The starting design is a nanobody set against a MoaD/ThiS family protein. All structures and binding outcomes here come from computation, and none has been measured.

Target: MAESRVEVEFTGPFREVCKCRSFSLNVVEISLLDLVNELGNRFGEAFGRRLGLDNGRYDGEAATVIVNGIVVEGSKLKEKVVKSGDRVVFAPSLAGGG

Starting nanobody: QVQLQESGGGLEQPGGSLRLSCATSGVISGRYDIGWYRQAPGKQRELVATFLVSGYELYADFVEGRFTISRDNAKNTVYLQMNGLRPEDTAVYYCHAYRRNRRTGKTYEYWGQGTQVTVSS

In silico complex, binder last:
């Protein structure tokens, strides 16, 4: 496979901040924290604010980060390695829907 | 001061290929995200692909693996190889340079004049 790509998908307010539904990143592997930091550098403070990003953690009350259908805990960004072929989704934590 | 000039646009048939070039001047390598946006008639300008200053490549979802961004630092040129062209790829393609100062949030943005890509059925 031509598989040095990670798919990144944005939902809800993340689409407005990034002005796209999704894109791919050409990488064999990257920590989720490094991915988040690259996106923050590109898209500015609004991206990090939507995550509630602080000290390498995201706020699970503000957002949900999903890798291959599995929610990653806000404290686990550095430890989670995303590999080519993986799909990362940035979503709001749903008000009233949890 | 950054100046950008595109070339390589043209008319193609569906399934065809084009390679766009963006000649850059000024202090580009390692300092700016350099990439491509496009604008079809009646639509907003949208990102196609960009090299981040960190070296990562971003691609919009509609690219679907058909386009590849690359660069030749010795020539100060960024390329967009476009394969599998479709009529919906018809647009003016713009080279774009972008930088954000992380401390202040100030942005610096430069655009080329654009090159027309037309894919006729």

Numbering is sequential along each chain, not by an antibody scheme. CDR2 and the framework after it run alongside a target strand, with E57, Y59 and D61 making backbone-to-backbone hydrogen bonds to target N26, S24 and S22, respectively. Binder Y56 and L58 cover a hydrophobic patch around target L25. On a neighbouring target helix, E38 takes a hydrogen bond from binder S54, while R42 meets binder D33, Y37 and Y98. This design is the first template, meaning the best design so far, from which each mutant is made.

## S54Y in CDR2

Relative to the template, S54Y is predicted to strongly disfavor complex formation. The serine hydrogen-bonds to target E38, and with tyrosine the nanobody cannot be placed reliably. The ring is probably too large for a spot where a short hydroxyl already reaches the carboxylate.

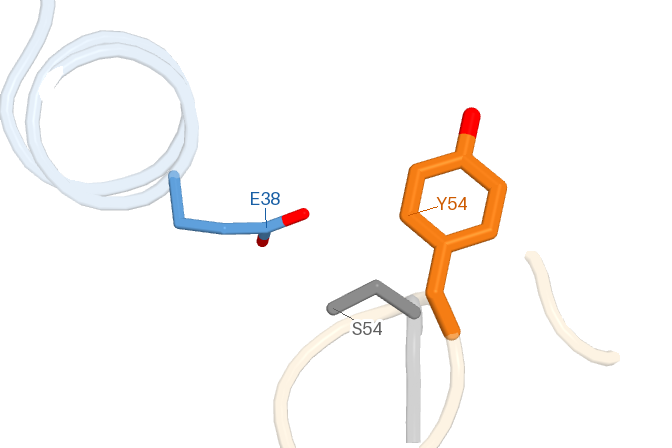
S54Y laid onto the template's pose, with the old side chain in gray, the new one in orange and target E38 in blue. Each close-up shows one of several predicted models, with close polar atoms joined by dashes; some don't hold up in repeat predictions, and the text doesn't count them.

## L52I and L58F in CDR2

For the mutant with L52I and L58F, predicted binding strength shrinks sharply. In the template, L52 only grazes target E38 and R42, while L58 rests on target F23 and L25. The mutant has no dependable pose. Both substitutions stay hydrophobic, which suggests a problem of shape, but their effects cannot be separated.

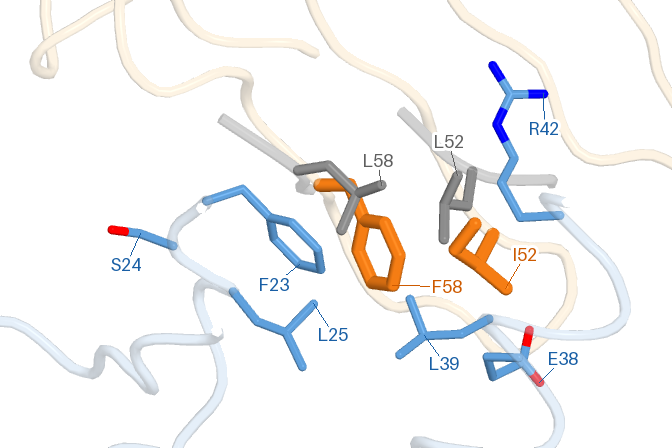
L52I and L58F with target F23, S24, L25, E38, L39 and R42.

## Y98L in CDR3

Y98L pushes predicted binding a long way upward. Leucine lies against target R42, as the tyrosine does, so the differences are nearby. Binder L52 now packs against that arginine too, and binder R100 hydrogen-bonds to the backbone of target N41 and R42, although binder D61 loses its backbone bond to target S22. The smaller side chain plausibly lets its neighbours close in on the helix. This mutant becomes the template.

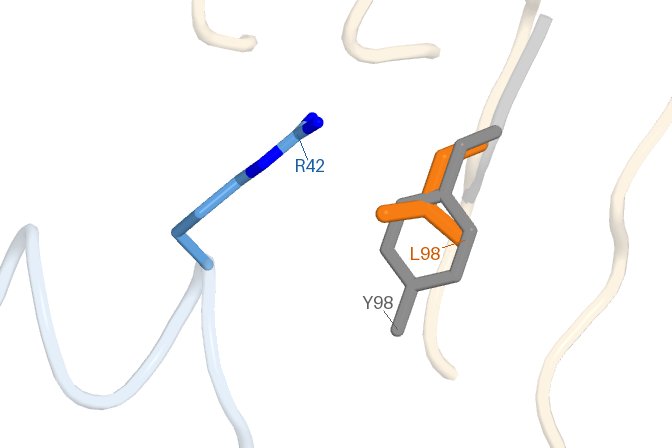
Y98L beside target R42.

## D33M in CDR1 and V53R in CDR2

Compared with the template, D33M with V53R is predicted to favor complex formation. Position 33 trades a salt bridge with target R42 for packing against both N41 and R42. Where V53 has no lasting contact, R53 leans on target N41 and makes a backbone hydrogen bond to E38, and binder S54 gains a similar bond. Broader coverage of the helix may explain the gain. Both substitutions are carried forward.

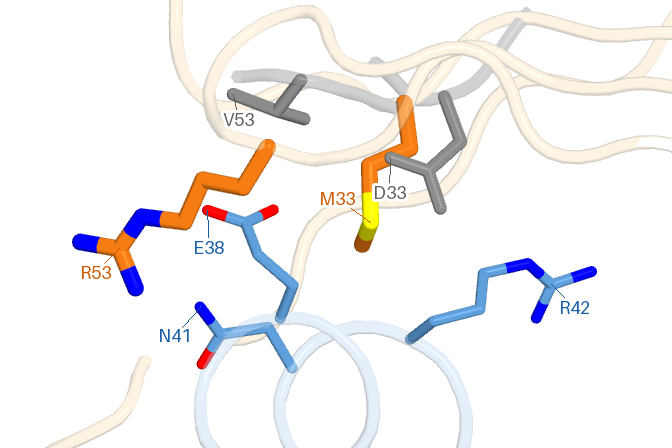
D33M and V53R with target E38, N41 and R42.

## S54E in CDR2

With S54E, computed binding strength falls steeply. Both hydrogen bonds from the serine to target E38 disappear, and a carboxylate now sits against another carboxylate, where repulsion is likely. The disturbance seems to spread, since binder L58 also loses touch with target L25.

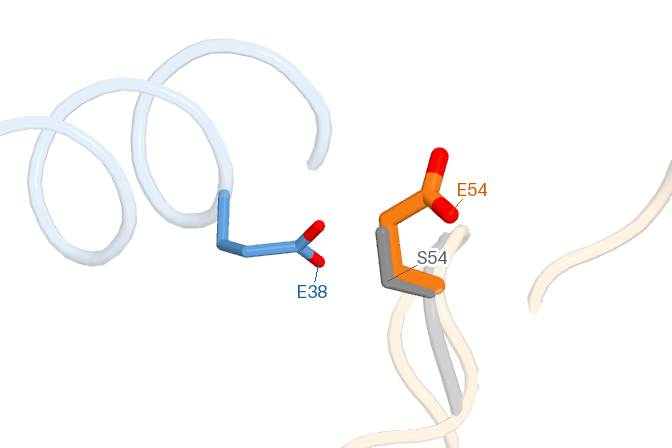
S54E beside target E38.

## R100P in CDR3

R100P drives modelled binding far downward. The arginine hydrogen-bonds to the backbone of target N41 and R42 and lies against G44, just past the helix. Proline only brushes target N41, and binder R53 stops packing there. Carbonyls at the end of a helix welcome hydrogen-bond donors, and proline has none, which probably accounts for much of the loss.

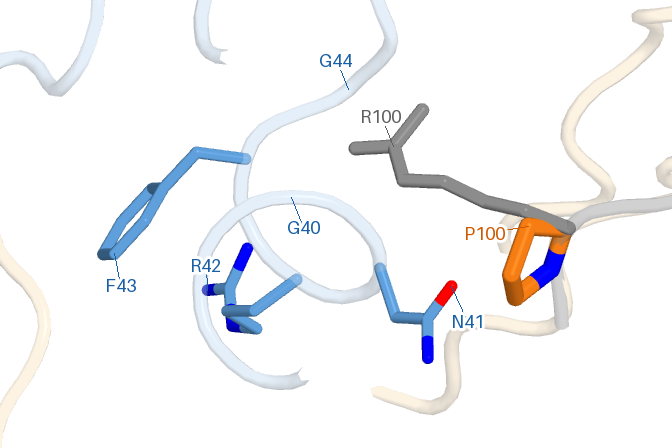
R100P with target G40 through G44.

## Y56I in CDR2

Against the template, Y56I is expected to favor the complex. Tyrosine spreads across target L25, V27, I30 and E38, whereas isoleucine keeps to L25 and V27. Elsewhere, binder D61 gains a salt bridge with target R21, and binder R53 comes off target N41. A compact aliphatic group may simply fit this patch better, even though it covers less. The template now carries D33M, V53R, Y56I and Y98L.

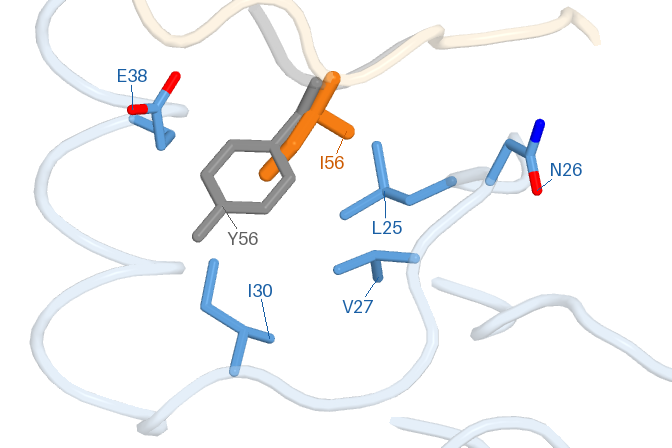
Y56I with target L25, N26, V27, I30 and E38.

## L58W in CDR2

For the L58W mutant, predicted affinity drops sharply. Tryptophan keeps the leucine's contacts with target F23 and L25 and reaches on to R42 and F43. Meanwhile binder D61 loses its salt bridge with target R21 and ends up near the like-charged target E7. The indole may be wedging the interface out of position, despite touching more of it.

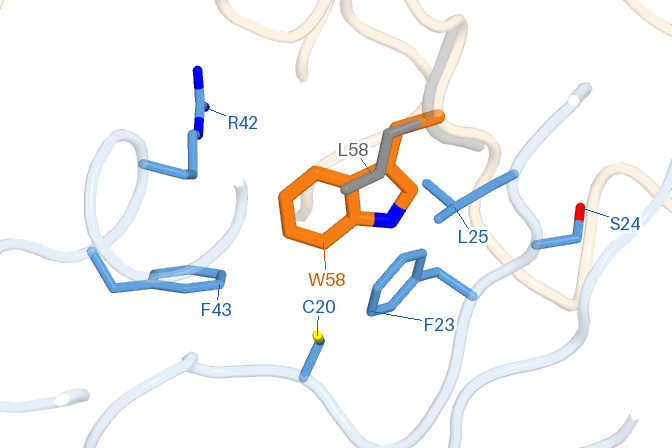
L58W with target C20, F23, S24, L25, R42 and F43.

## L52W in CDR2

L52W sends predicted binding steeply downward. Leucine sits against target E38 and R42, while tryptophan leaves R42, keeps E38 and extends to F23, L25, L35 and L39. Binder S54 loses its backbone bond to target E38, and binder D61 again exchanges target R21 for proximity to E7. Extra bulk between strand and helix appears to displace the surrounding polar contacts.

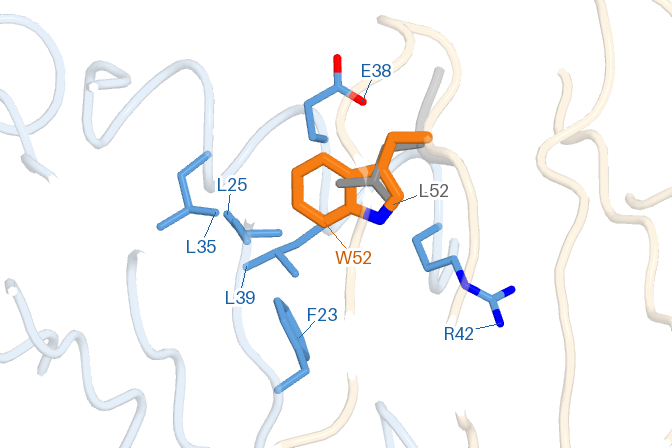
L52W with target F23, L25, L35, E38, L39 and R42.

## L58P in CDR2

Relative to the template, L58P is computed to disfavor the complex heavily. The leucine's seat on target F23 and L25 gives way to an uncertain pose. Position 58 lies between two residues that pair with the target backbone, so proline could distort that pairing as well as shorten the hydrophobic reach.

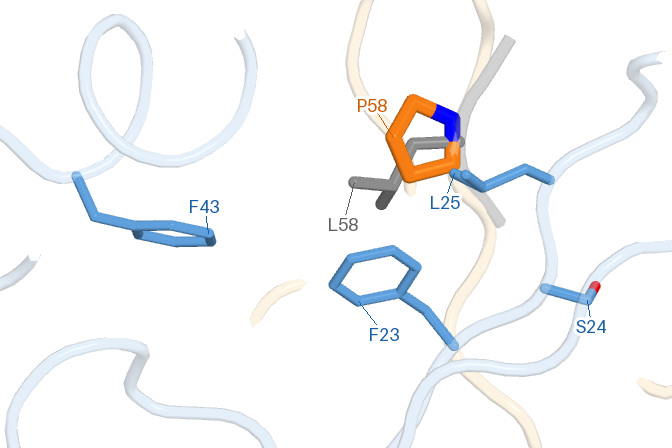
L58P with target F23, S24, L25 and F43.

## L58H in CDR2

With L58H, expected binding strength shrinks greatly, and again no trustworthy pose emerges. A polar, flat imidazole is presumably a poor stand-in for leucine against target F23 and L25. Taken with the other substitutions here, this points to a site selective for leucine's size and aliphatic shape.

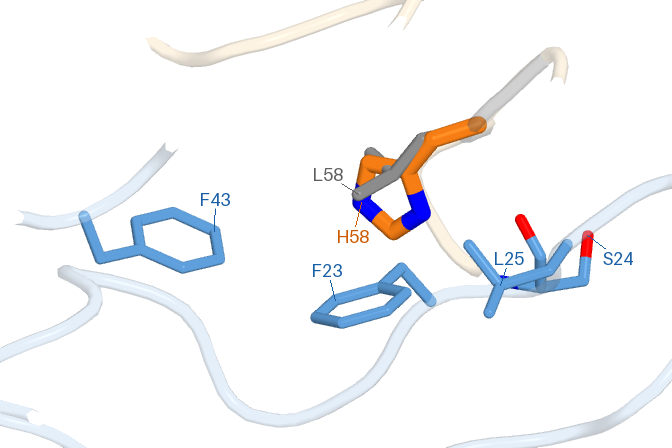
L58H laid onto the template's pose, with target F23, S24, L25 and F43.

## M33D in CDR1

Basically, the reversion M33D leaves predicted binding where it is. Aspartate gives up methionine's packing on target N41 but restores the salt bridge with R42. Among other shifts, binder R102 gains a hydrogen bond to target N41, and binder S54 loses its backbone bond to target E38. The two arrangements seem about equivalent, hinting that V53R matters more in the earlier pair. The template keeps M33.

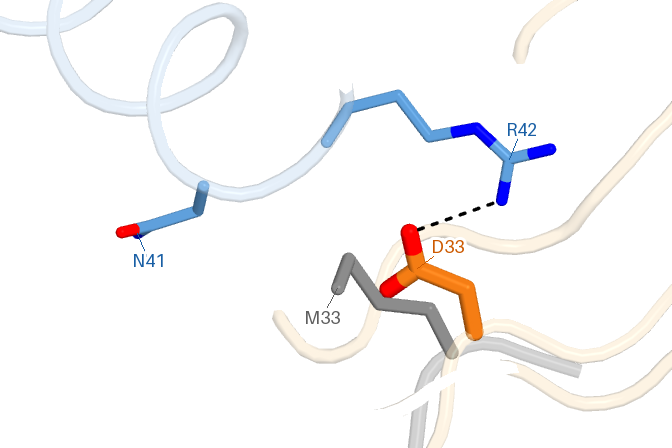
M33D with target N41 and R42.

## E57V in CDR2 and R100T in CDR3

Together, E57V and R100T are predicted to strongly disfavor complex formation. Valine preserves the backbone pairing and packing with target N26 but lacks the glutamate's additional hydrogen bond. Threonine still bonds to the backbone of target N41, but misses the arginine's contacts with target R42 and G44. Either loss, or both, could be responsible.

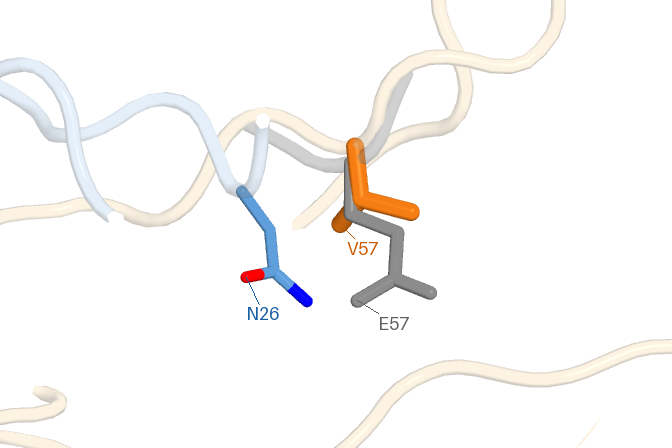
E57V beside target N26.

## S54G in CDR2 and R100Y in CDR3

For the mutant with S54G and R100Y, modelled affinity falls a long way. Glycine retains the backbone bond to target E38 but has no hydroxyl to add. Tyrosine merely skims target N41, without the arginine's bonds to the helix backbone. Each substitution removes hydrogen bonding, so neither can be singled out.

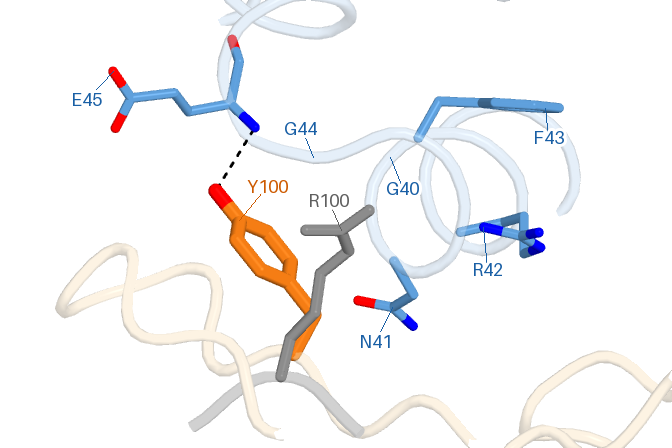
R100Y with target G40 through E45.

## L98R in CDR3

L98R pushes computed binding downward. The arginine still packs against target R42 and adds a hydrogen bond to its backbone, but brings two positive charges together. Binder R100 loses its bonds to target N41 and R42, and binder D61 its bridge to target R21. The new arginine seems to compete with R100 for the end of the helix.

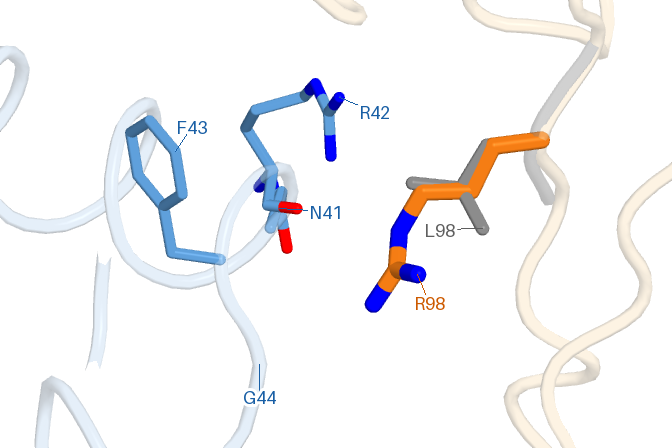
L98R with target N41 through G44.

## S54K in CDR2 and L98F in CDR3

Relative to the template, S54K with L98F is predicted to disfavor the complex. Lysine drops the serine's bonds to target E38 and finds no stable partner, while binder R53 forms a salt bridge with E38 instead. Phenylalanine, like leucine, rests on target R42, but binder M33 and L52 each lose part of their helix packing. The new charge pair apparently fails to offset the losses, though each substitution's share is unknown.

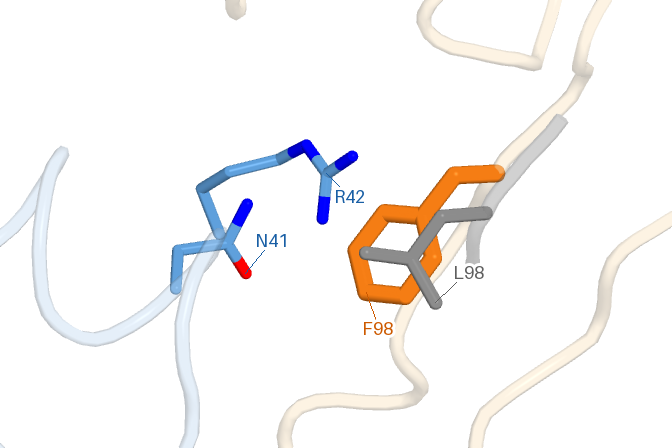
L98F with target N41 and R42.

## The resulting design

The best design overall carries D33M, V53R, Y56I and Y98L. It is predicted to bind far better than the starting nanobody, and its interface is modelled with confidence.

Final nanobody: QVQLQESGGGLEQPGGSLRLSCATSGVISGRYMIGWYRQAPGKQRELVATFLRSGIELYADFVEGRFTISRDNAKNTVYLQMNGLRPEDTAVYYCHALRRNRRTGKTYEYWGQGTQVTVSS

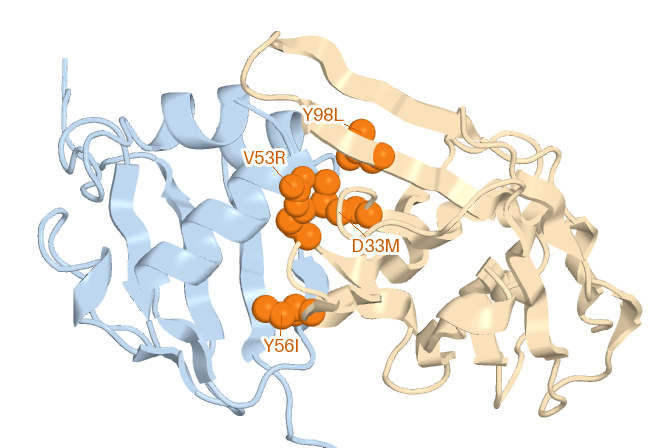
The final complex, with the target in pale blue, the binder in pale orange and side chains that differ from the start as orange spheres.

## What this target wants

The predictions favor a binder that holds both the strand and the helix. Along the strand, that means backbone pairing from binder E57 and Y59 to target N26 and S24, with D61 near target R21 and S22. Medium-sized aliphatic side chains, isoleucine at 56 and leucine at 58, suit the patch formed by target F23, L25 and V27.

On the helix, they favor a small hydroxyl at binder 54 for target E38, probably helped by arginine at 53, and arginine at 100 to bond with the backbone of target N41 and R42. Around target R42, they favor binder leucines at 52 and 98 alongside the hydrogen bond from Y37, with either methionine or aspartate at 33.

They argue against bulky rings at binder 52, 54, 58 and probably 98, proline at 58 or 100, an acid at 54 and arginine at 98. Here, a side chain that preserves its neighbours' hydrogen bonds tends to fare better than one that simply touches more of the target.